# Tuning a Minibinder Against Ribosome-Binding Factor A

Ribosome-binding factor A is a bacterial protein that helps the small ribosomal subunit mature. Our target came from a Tissierellia bacterium. The site in question spanned helices from both ends of its chain, plus the neighboring strands and loops.

Target sequence: MKQQRLKKIAEEIKRIVSQTLMTEMKDPRLPAIVTINSVDVTADLKSATIYVSALGSDDFDREEMIAVLNGAKGFFRQQIGKNLKVYNTPDPTFVYDDSIVRGMEMDELLRKISHDTEPQPESDLSDDQDR

Starting binder: SMKEELKKIARMLINILREKQKNYEGKIGDAKKGIELLKKLMEKADELTEKELKMIINQQVELYIAIRQGASIEEIAEKVKELIELIKEILN

Co-folded model of the target and the binder:
């Protein structure tokens, strides 16, 4: 399987699962907002690893969240199969990944420190024009 | 609340898009429109349904992830365009 096609398939799975989470998952054990950070698909299309995190709740049980999502993997596989034009429907597995949420927390902290509009050097990003 | 989460991410994206626009010499073609609509979104967040809030937050996060993962200018611009179209559809 060409790497470019695998990337397109992973992006489509991300879209399908994200929409399914928004519209079909009403389990109270899930945080209010579950985000999909990335999807990795094996070249043989047998497996998809779906990296997820949560927003808007600090008190959720991440192991319980993951157990709920993986307990519903058959339903997610069905949604992927309905909407993805491939010969094999990958089996999804959900894994918690807090890297994006931690990045957002860091960005928000940096914004609060500089909330008086002083220019902020953000991760060596050039926000001044002399760099 | 989802309303406050939406506003927090909107403020974050506004700051990021302003910085990226400077660094990319305006190559994110819809960045100014995106900033304008994010500001309007923050003002009207109390008028949105739970479903609308979730849709917008998900698209905001998609843009944030693309930026933080070093996506190309073209990918970022596409995500900005997608966010703009969603906000327009919801706010009419």
């Amino acid at each position: 399987m060409k790497q470019q096609r695998l990337k397109k398939i992973a992006e489509e799975i991300k879209r399908i699962v994200s929409q399914t989470l928004m519209t079909e998952m009403k389990d109270p054990r899930l945080p209010a907002i579950v985000t999909i950070n990335s999807v990795d698909v094996t070249a043989d299309l047998k497996s998809a690893t779906i990296y997820v995190s949560a927003l808007g709740s600090d008190d959720f049980d991440r192991e319980e969240m993951i157990a709920v999502l993986n307990g519903a993997k058959g339903f997610f596989r069905q949604q992927i199969g309905k909407n993805l034009k491939v010969y094999n429907t990958p089996d999804p597995t959900f894994v918690y990944d807090d890297s994006i949420v931690r990045g957002m927390e860091m960005d928000e902290l940096l914004r609060k420190i500089s909330h008086d509009t002083e220019p902020q050097p953000e991760s060596d990003l050039s926000d001044d024009q002399d760099r | 609340s989802m309303k406050e989460e939406l506003k927090k991410i909107a403020r974050m994206l506004i700051n990021i898009l302003r910085e990226k626009q400077k660094n990319y010499e305006g190559k994110i073609g819809d960045a100014k429109k995106g900033i304008e609509l994010l500001k309007k979104l923050m003002e009207k967040a109390d008028e949105l349904t739970e479903k609308e809030l979730k849709m917008i937050i998900n698209q905001q996060v998609e843009l944030y992830i693309a930026i933080r993962q070093g996506a190309s200018i073209e990918e970022i611009a596409e995500k900005v365009k997608e966010l703009i179209e969603l906000i327009k559809e919801i706010l009419n």

This 92-residue helical minibinder met the target mainly through its first and third helices. Each round applied one or more swaps to the incumbent, the best design up to that point. Every structure and binding effect here was predicted by computation, and none was measured in a lab.

## Round 1: Glu5→Leu, Arg11→Phe and Tyr64→Ile

With Glu5→Leu, Arg11→Phe and Tyr64→Ile present, the binder's predicted hold loosened drastically. No reliable bound arrangement emerged. Originally, Glu5 had rested against the target's Leu55 and Arg11 against its Arg111, while Tyr64 hydrogen-bonded to target Asp107 and the backbone of Gly103 and Met104. All three replacements were nonpolar, but their effects could not be separated.

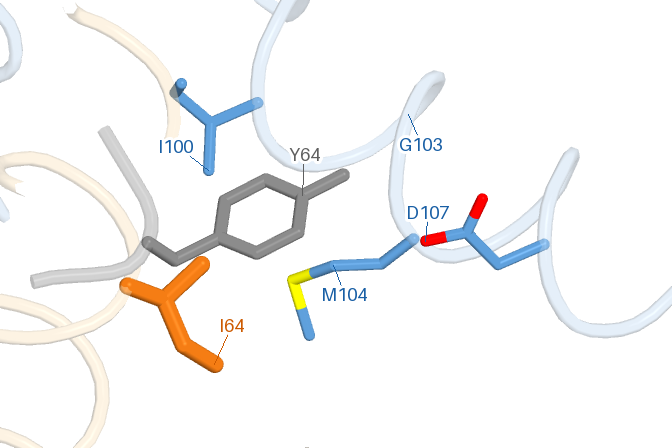
Tyr64→Ile near target Ile100, Gly103, Met104 and Asp107, with the old side chain gray, the new one orange and target residues blue. Only one of the repeated predictions is pictured each time, with dashes for its possible hydrogen bonds; some don't hold up in repeat predictions, and the text doesn't count them.

## Round 2: Glu5→Ser, Arg11→Glu and Lys54→Leu

Given Glu5→Ser, Arg11→Glu and Lys54→Leu, expected affinity fell steeply. Again the binder could not be placed with confidence. On paper, Glu11 offered an opposite charge to the target's Arg111, and Lys54 had only grazed target Met22 and Ala32. Shortening Glu5 may have cost its contact with target Leu55, though any of the swaps could have contributed.

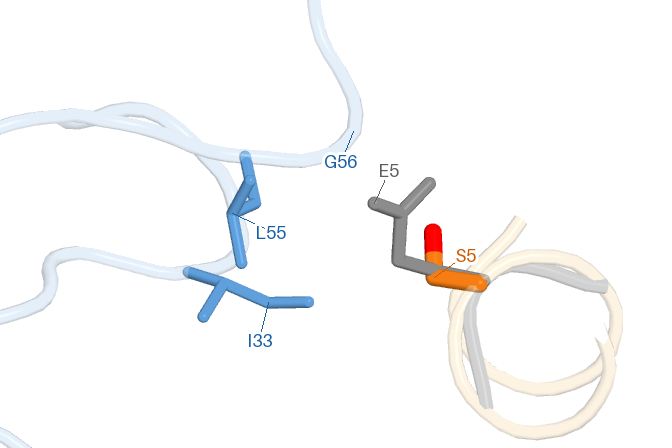
Glu5→Ser near target Ile33, Leu55 and Gly56, with the variant overlaid on the earlier design's pose.

## Round 3: Arg11→Asn

The modelled grip of the Arg11→Asn variant neither tightened nor loosened. Arg11 had lain against the target's Arg111, positive charge beside positive charge, and the shorter, neutral asparagine hardly reached it. Perhaps lost contact and relieved repulsion cancelled out, or perhaps neither mattered much. The starting design remained the incumbent.

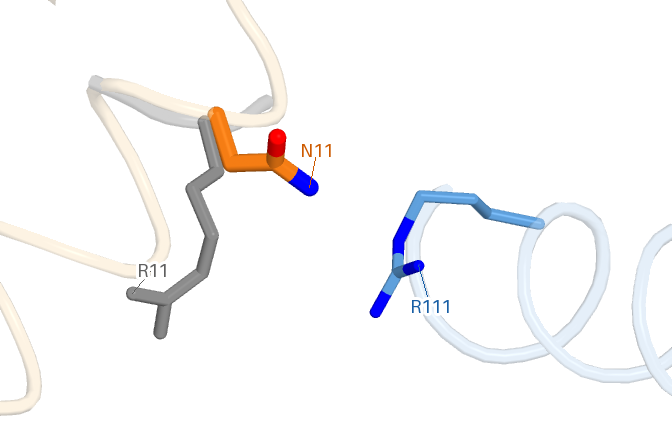
Arg11→Asn beside target Arg111.

## Round 4: Asn15→Phe, Leu38→Gln and Asn58→Gln

What Asn15→Phe, Leu38→Gln and Asn58→Gln did to predicted binding was improve it, and all three were carried forward. On helix 1, Asn15 had only brushed the target's Arg111, whereas Phe15 lay against both Arg111 and Ser114. On helix 3, Asn58 had touched target Met22, while the longer Gln58 met Ser18 and hydrogen-bonded to the backbone of Ile36.

A strand's exposed backbone is a natural partner for an amide, provided the side chain can reach it. Position 38, on helix 2, made no lasting target contact either way. The other two swaps therefore looked the likelier contributors, but the credit could not be divided.

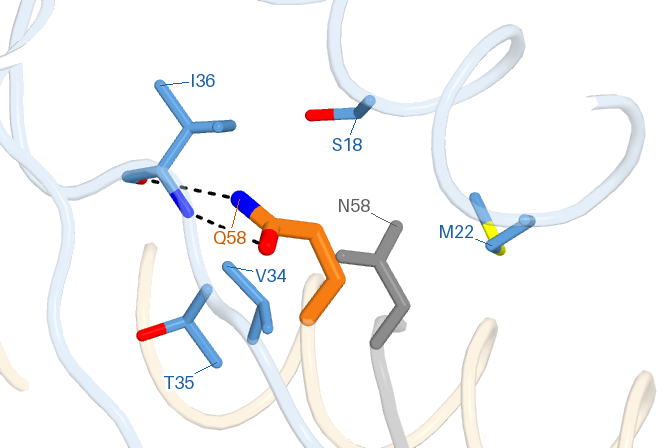
Asn58→Gln among target Ser18, Met22, Val34, Thr35 and Ile36.

## Round 5: Val61→Phe

With Val61→Phe in place, the computed hold on the target loosened. Val61, on helix 3, had sat against the target's Thr35 and Met104. The ring kept Thr35 and reached Leu55 and Ile100, but gave up Met104.

Helix 1 felt the change too. The binder's Met12 traded target Met104 for Glu108, Glu5 left Ile33, and Arg11 stopped leaning on Arg111. A bulky group in the middle of the interface probably disturbed the fit around it.

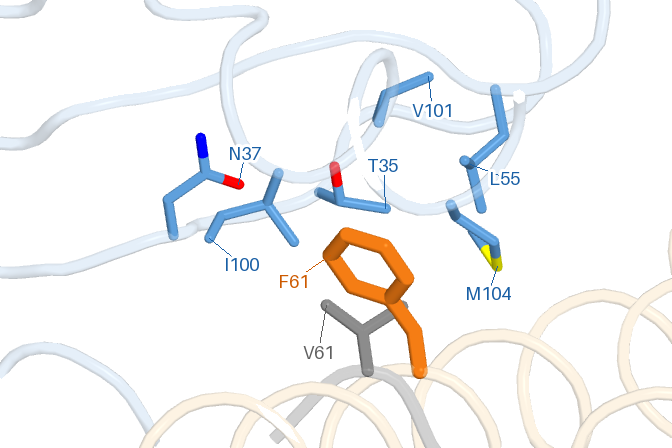
Val61→Phe among target Thr35, Leu55, Ile100 and Met104.

## Round 6: Arg11→Gln, Lys54→Arg and Arg68→Tyr

Following Arg11→Gln, Lys54→Arg and Arg68→Tyr, predicted affinity decreased. Gln11 replaced a like-charge pairing with a hydrogen bond to the target's Arg111. Arg54 left target Met22, bonded to the backbone of Ala32 and came near the positively charged Lys26.

Tyr68 touched target Ile100 but surrendered arginine's salt bridge to Asp107 and its hydrogen bond to the Gly103 backbone. The lost bridge and the new repulsion were both plausible costs, though neither was isolated.

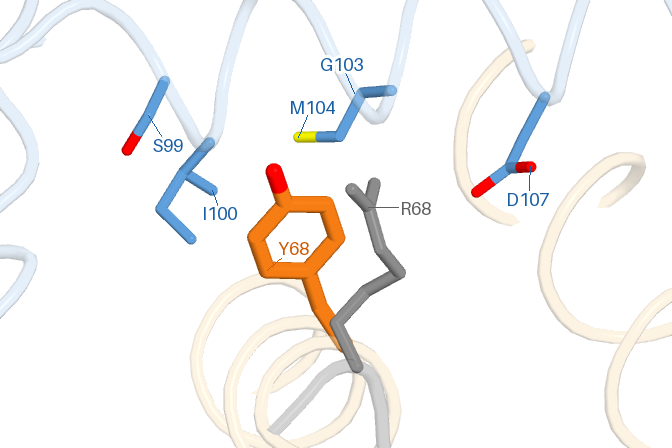
Arg68→Tyr near target Ile100, Gly103, Met104 and Asp107.

## Round 7: Glu5→Lys

The predicted grip of the Glu5→Lys variant loosened sharply. Glu5 had lain across the target's Ile33 and Leu55, while lysine touched only Gly56. The whole binder shifted, bringing its Val61 against target Leu55.

Glutamate apparently helped seat the start of helix 1, which would also fit the results for leucine and serine in rounds 1 and 2. The contacts did not reveal whether its charge or its shape mattered more.

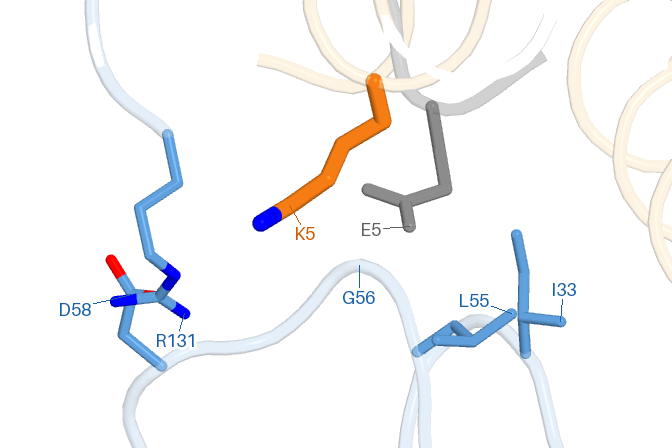
Glu5→Lys near target Ile33, Leu55, Gly56, Asp58 and Arg131.

## Round 8: Tyr64→Val

Tyr64→Val greatly reduced modelled binding relative to the incumbent. This one swap left the binder without a dependable docking position. Tyrosine had covered the target's Ile100, Met104 and Asp107 while hydrogen-bonding to Asp107 and the nearby backbone.

Valine is short, has no polar group and is a poor helix former, so it probably could replace neither the reach nor the bonding. The similar isoleucine may have hurt round 1 for the same reasons.

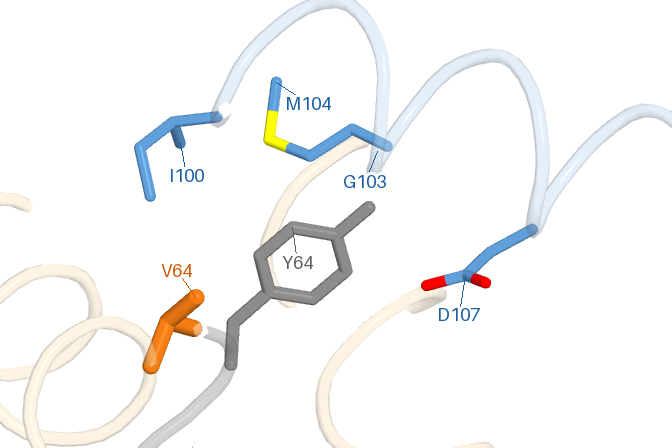
Tyr64→Val facing target Ile100, Gly103, Met104 and Asp107.

## Round 9: Met12→Leu

Once Met12→Leu was present, the binder's predicted hold tightened, and this variant became the incumbent. Both side chains reached from helix 1 to the target's Met104 and Asp107, so the contacts alone did not explain the gain. Leucine has fewer rotatable bonds than methionine and may have filled the same space with less flexibility to lose.

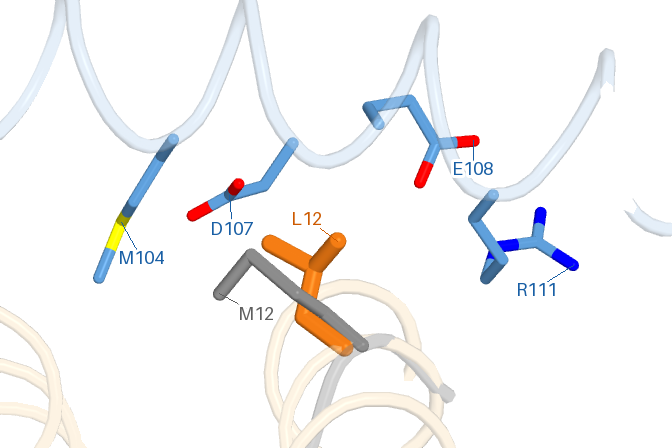
Met12→Leu beside target Met104, Asp107, Glu108 and Arg111.

## Round 10: Leu12→Glu

With Leu12→Glu, expected affinity for the target dropped. Glutamate formed a salt bridge with the target's Arg111, but it abandoned Met104 and Asp107 and pressed against the negatively charged Glu108. The binder's Phe15 also lost target Leu110 and Ser114. One attractive charge pair seemed poor payment for a repulsive neighbor and lost nonpolar contact.

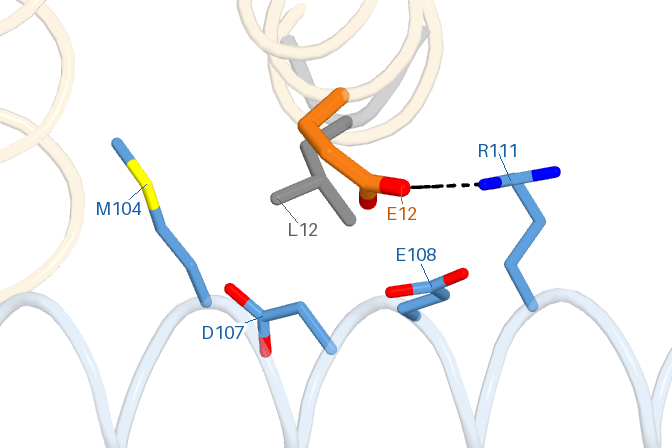
Leu12→Glu beside target Met104, Asp107, Glu108 and Arg111.

## Round 11: Tyr64→His

The computed grip of the Tyr64→His variant was about level with the incumbent's, so tyrosine stayed. Histidine kept the contact with the target's Met104 and the hydrogen bond to Asp107, though it lost Ile100 and the backbone bonds. Nearby, the binder's Val61 picked up target Met104 and Arg68 settled against Gly103.

Set beside valine, this suggested that the position needed a ring able to donate a hydrogen bond, and that tyrosine's other contacts were negotiable.

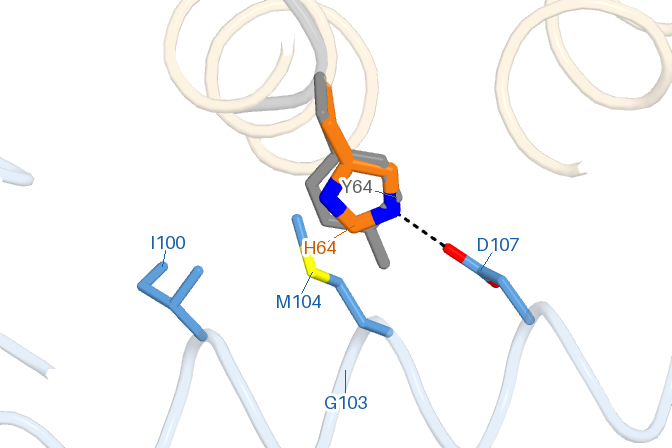
Tyr64→His facing target Ile100, Gly103, Met104 and Asp107.

## Round 12: Phe15→Gly

The effect of Phe15→Gly on predicted binding was to reduce it. The ring had covered the target's Leu110, Arg111 and Ser114, and glycine made no stable contact at all. Although the binder's Val61 gained target Met104, Glu5 lost Ile33 and Gln58 lost its backbone bond to Ile36.

That supported a real role for the ring, with the caveat that glycine also tends to destabilize helices.

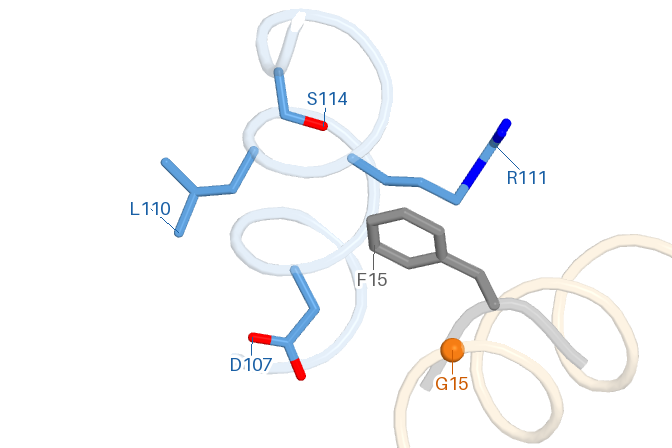
Phe15→Gly opposite target Asp107, Leu110, Arg111 and Ser114.

## Round 13: Arg68→Lys

With Arg68→Lys present, the modelled hold on the target stayed about the same, and arginine was retained. Both side chains formed a salt bridge from helix 3 to the target's Asp107. A positive charge on a flexible arm appeared sufficient, consistent with the setback when tyrosine occupied this position in round 6.

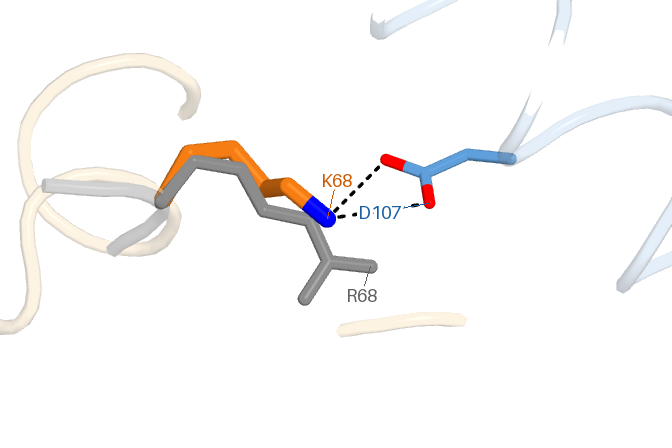
Arg68→Lys beside target Asp107.

## Round 14: Ile9→Arg, Leu12→Ile and Ile65→Leu

After Ile9→Arg, Leu12→Ile and Ile65→Leu, predicted affinity plunged. Locally, the changes looked mild. Arg9 lay against the target's Met104, which Ile9 had only skimmed. Ile12 kept Met104 while exchanging Asp107 for Glu108, and Leu65 retained target Asn37 and Ile100.

Farther away, the binder's Lys54 lost target Met22, and Gln58 lost both Ser18 and its bond to Ile36. A charge beside a nonpolar patch, or altered side-chain branching, might have unsettled helix 3, but no single swap could be blamed.

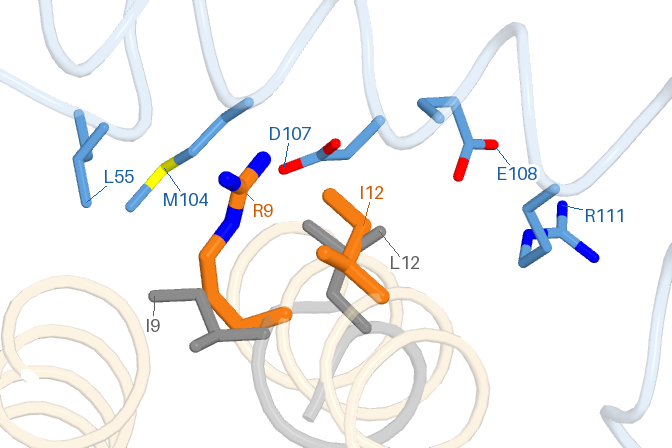
Leu12→Ile and Ile9→Arg near target Leu55, Met104, Asp107, Glu108 and Arg111.

## Round 15: Met2→Asn

The expected grip of the Met2→Asn variant loosened. At the tip of helix 1, methionine had rested on the target's Ala32 and Ile33, while asparagine reached only Ala32. The binder shifted, its Glu5 losing target Ile33 and its Phe15 losing Ser114. A long nonpolar side chain seemed to pin this end of the helix better than a short polar one.

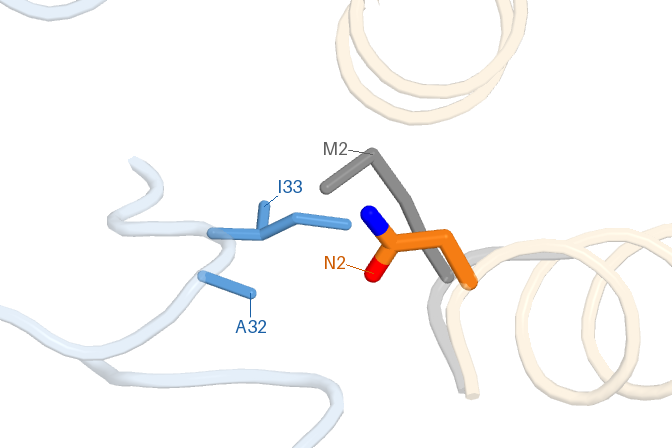
Met2→Asn beside target Ala32 and Ile33.

## Round 16: Lys51→Leu

What Lys51→Leu did to predicted binding was improve it substantially, making this the new incumbent. Lys51, on helix 3, had made only glancing contact with the target's Thr23. Leucine instead settled against target Met22, joining the binder's Lys54, Met55 and Gln58 around that residue.

Methionine offers a greasy surface, and covering more of it with a compact hydrophobic side chain probably shielded it from water.

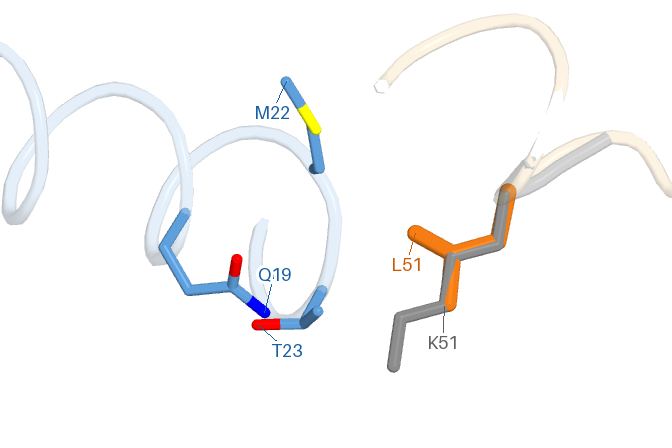
Lys51→Leu near target Gln19, Met22 and Thr23.

## Round 17: Gln58→Val

With Gln58→Val, the binder's computed hold loosened. Glutamine had spanned the target's Ser18, Met22, Thr35 and Ile36, hydrogen-bonding to the backbone of the last. Valine kept only Met22, and the binder's Glu62 also lost its salt bridge to target Lys14.

Like the original asparagine, valine fell short of the strand. The position appeared to reward length and a polar tip together.

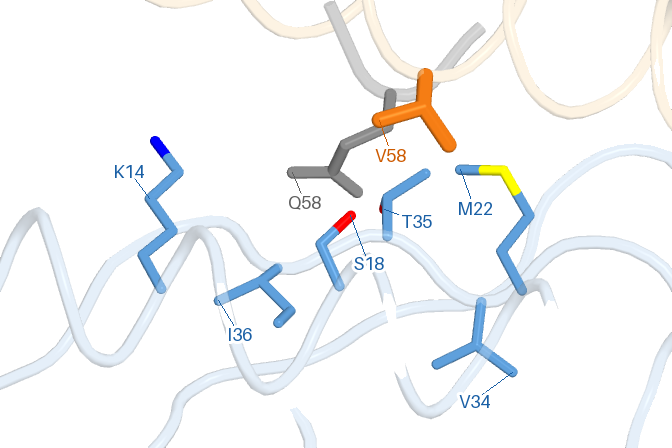
Gln58→Val among target Lys14, Ser18, Met22, Thr35 and Ile36.

## Round 18: Lys54→Phe

Given Lys54→Phe, predicted affinity for the target declined. Lysine had lain along the target's Met22. Phenylalanine kept that contact and added Leu21, but the binder's Met2 lost target Ala32.

The rigid ring may have crowded its surroundings, although the contacts explained the drop only in part. Leucine and arginine here had also appeared in less favored variants, each time alongside other swaps.

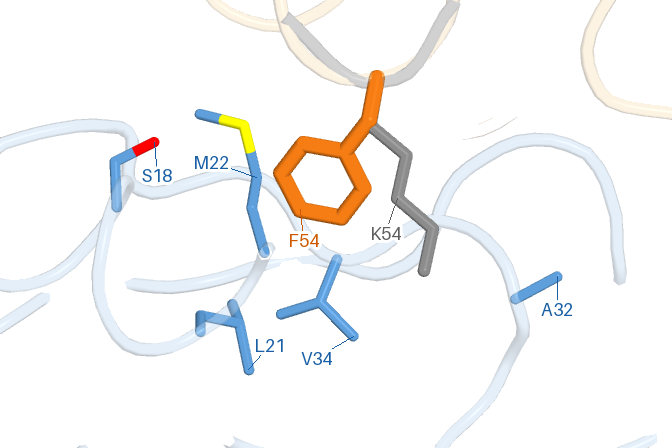
Lys54→Phe near target Ser18, Leu21, Met22, Ala32 and Val34.

## The final design

The best design overall came from round 16 and carried Met12→Leu, Asn15→Phe, Leu38→Gln, Lys51→Leu and Asn58→Gln. It was predicted to bind far better than the starting design, with a confidently modelled interface.

Final binder: SMKEELKKIARLLIFILREKQKNYEGKIGDAKKGIELQKKLMEKADELTELELKMIIQQQVELYIAIRQGASIEEIAEKVKELIELIKEILN

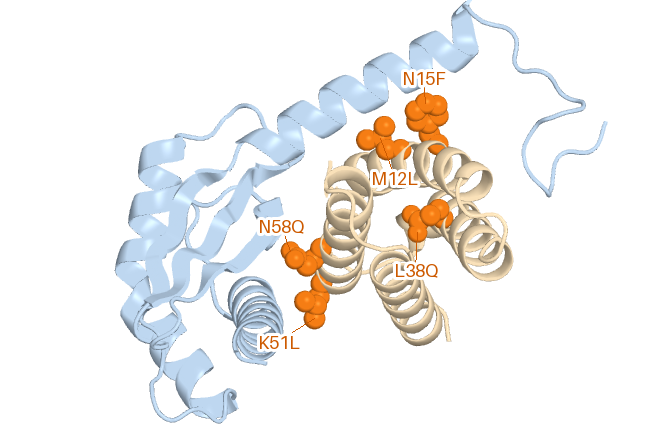
The whole final complex, with the target pale blue, the binder pale orange and the side chains that differ from the start as orange spheres.

## What this target wants from a binder

Along the binder's first helix, the predictions favored a long nonpolar residue at position 2 and glutamate at 5, both against the target's Ile33. They also favored leucine at 12 against target Met104, and phenylalanine at 15 over Leu110, Arg111 and Ser114. Position 11 was more forgiving, accepting asparagine.

Along the third helix, they favored leucine at 51 against target Met22, lysine kept at 54, glutamine at 58 reaching the Ile36 backbone, and a compact valine at 61. The target's Asp107 was well served by a hydrogen-bonding ring at 64, either tyrosine or histidine, and a positive charge at 68. Salt bridges from binder Glu62, Glu75 and Lys79 to target Lys14, Lys7 and Glu11, respectively, rounded out the model but were never tested directly.

The predictions argued against a small aliphatic residue at 64 and lysine at 5 most strongly. They also disfavored phenylalanine at 54 or 61, an acid at 12, and shorter side chains at 2, 15 or 58. Above all, they favored local gains that left the rest of the interface seated, since a new contact often came at the price of others elsewhere.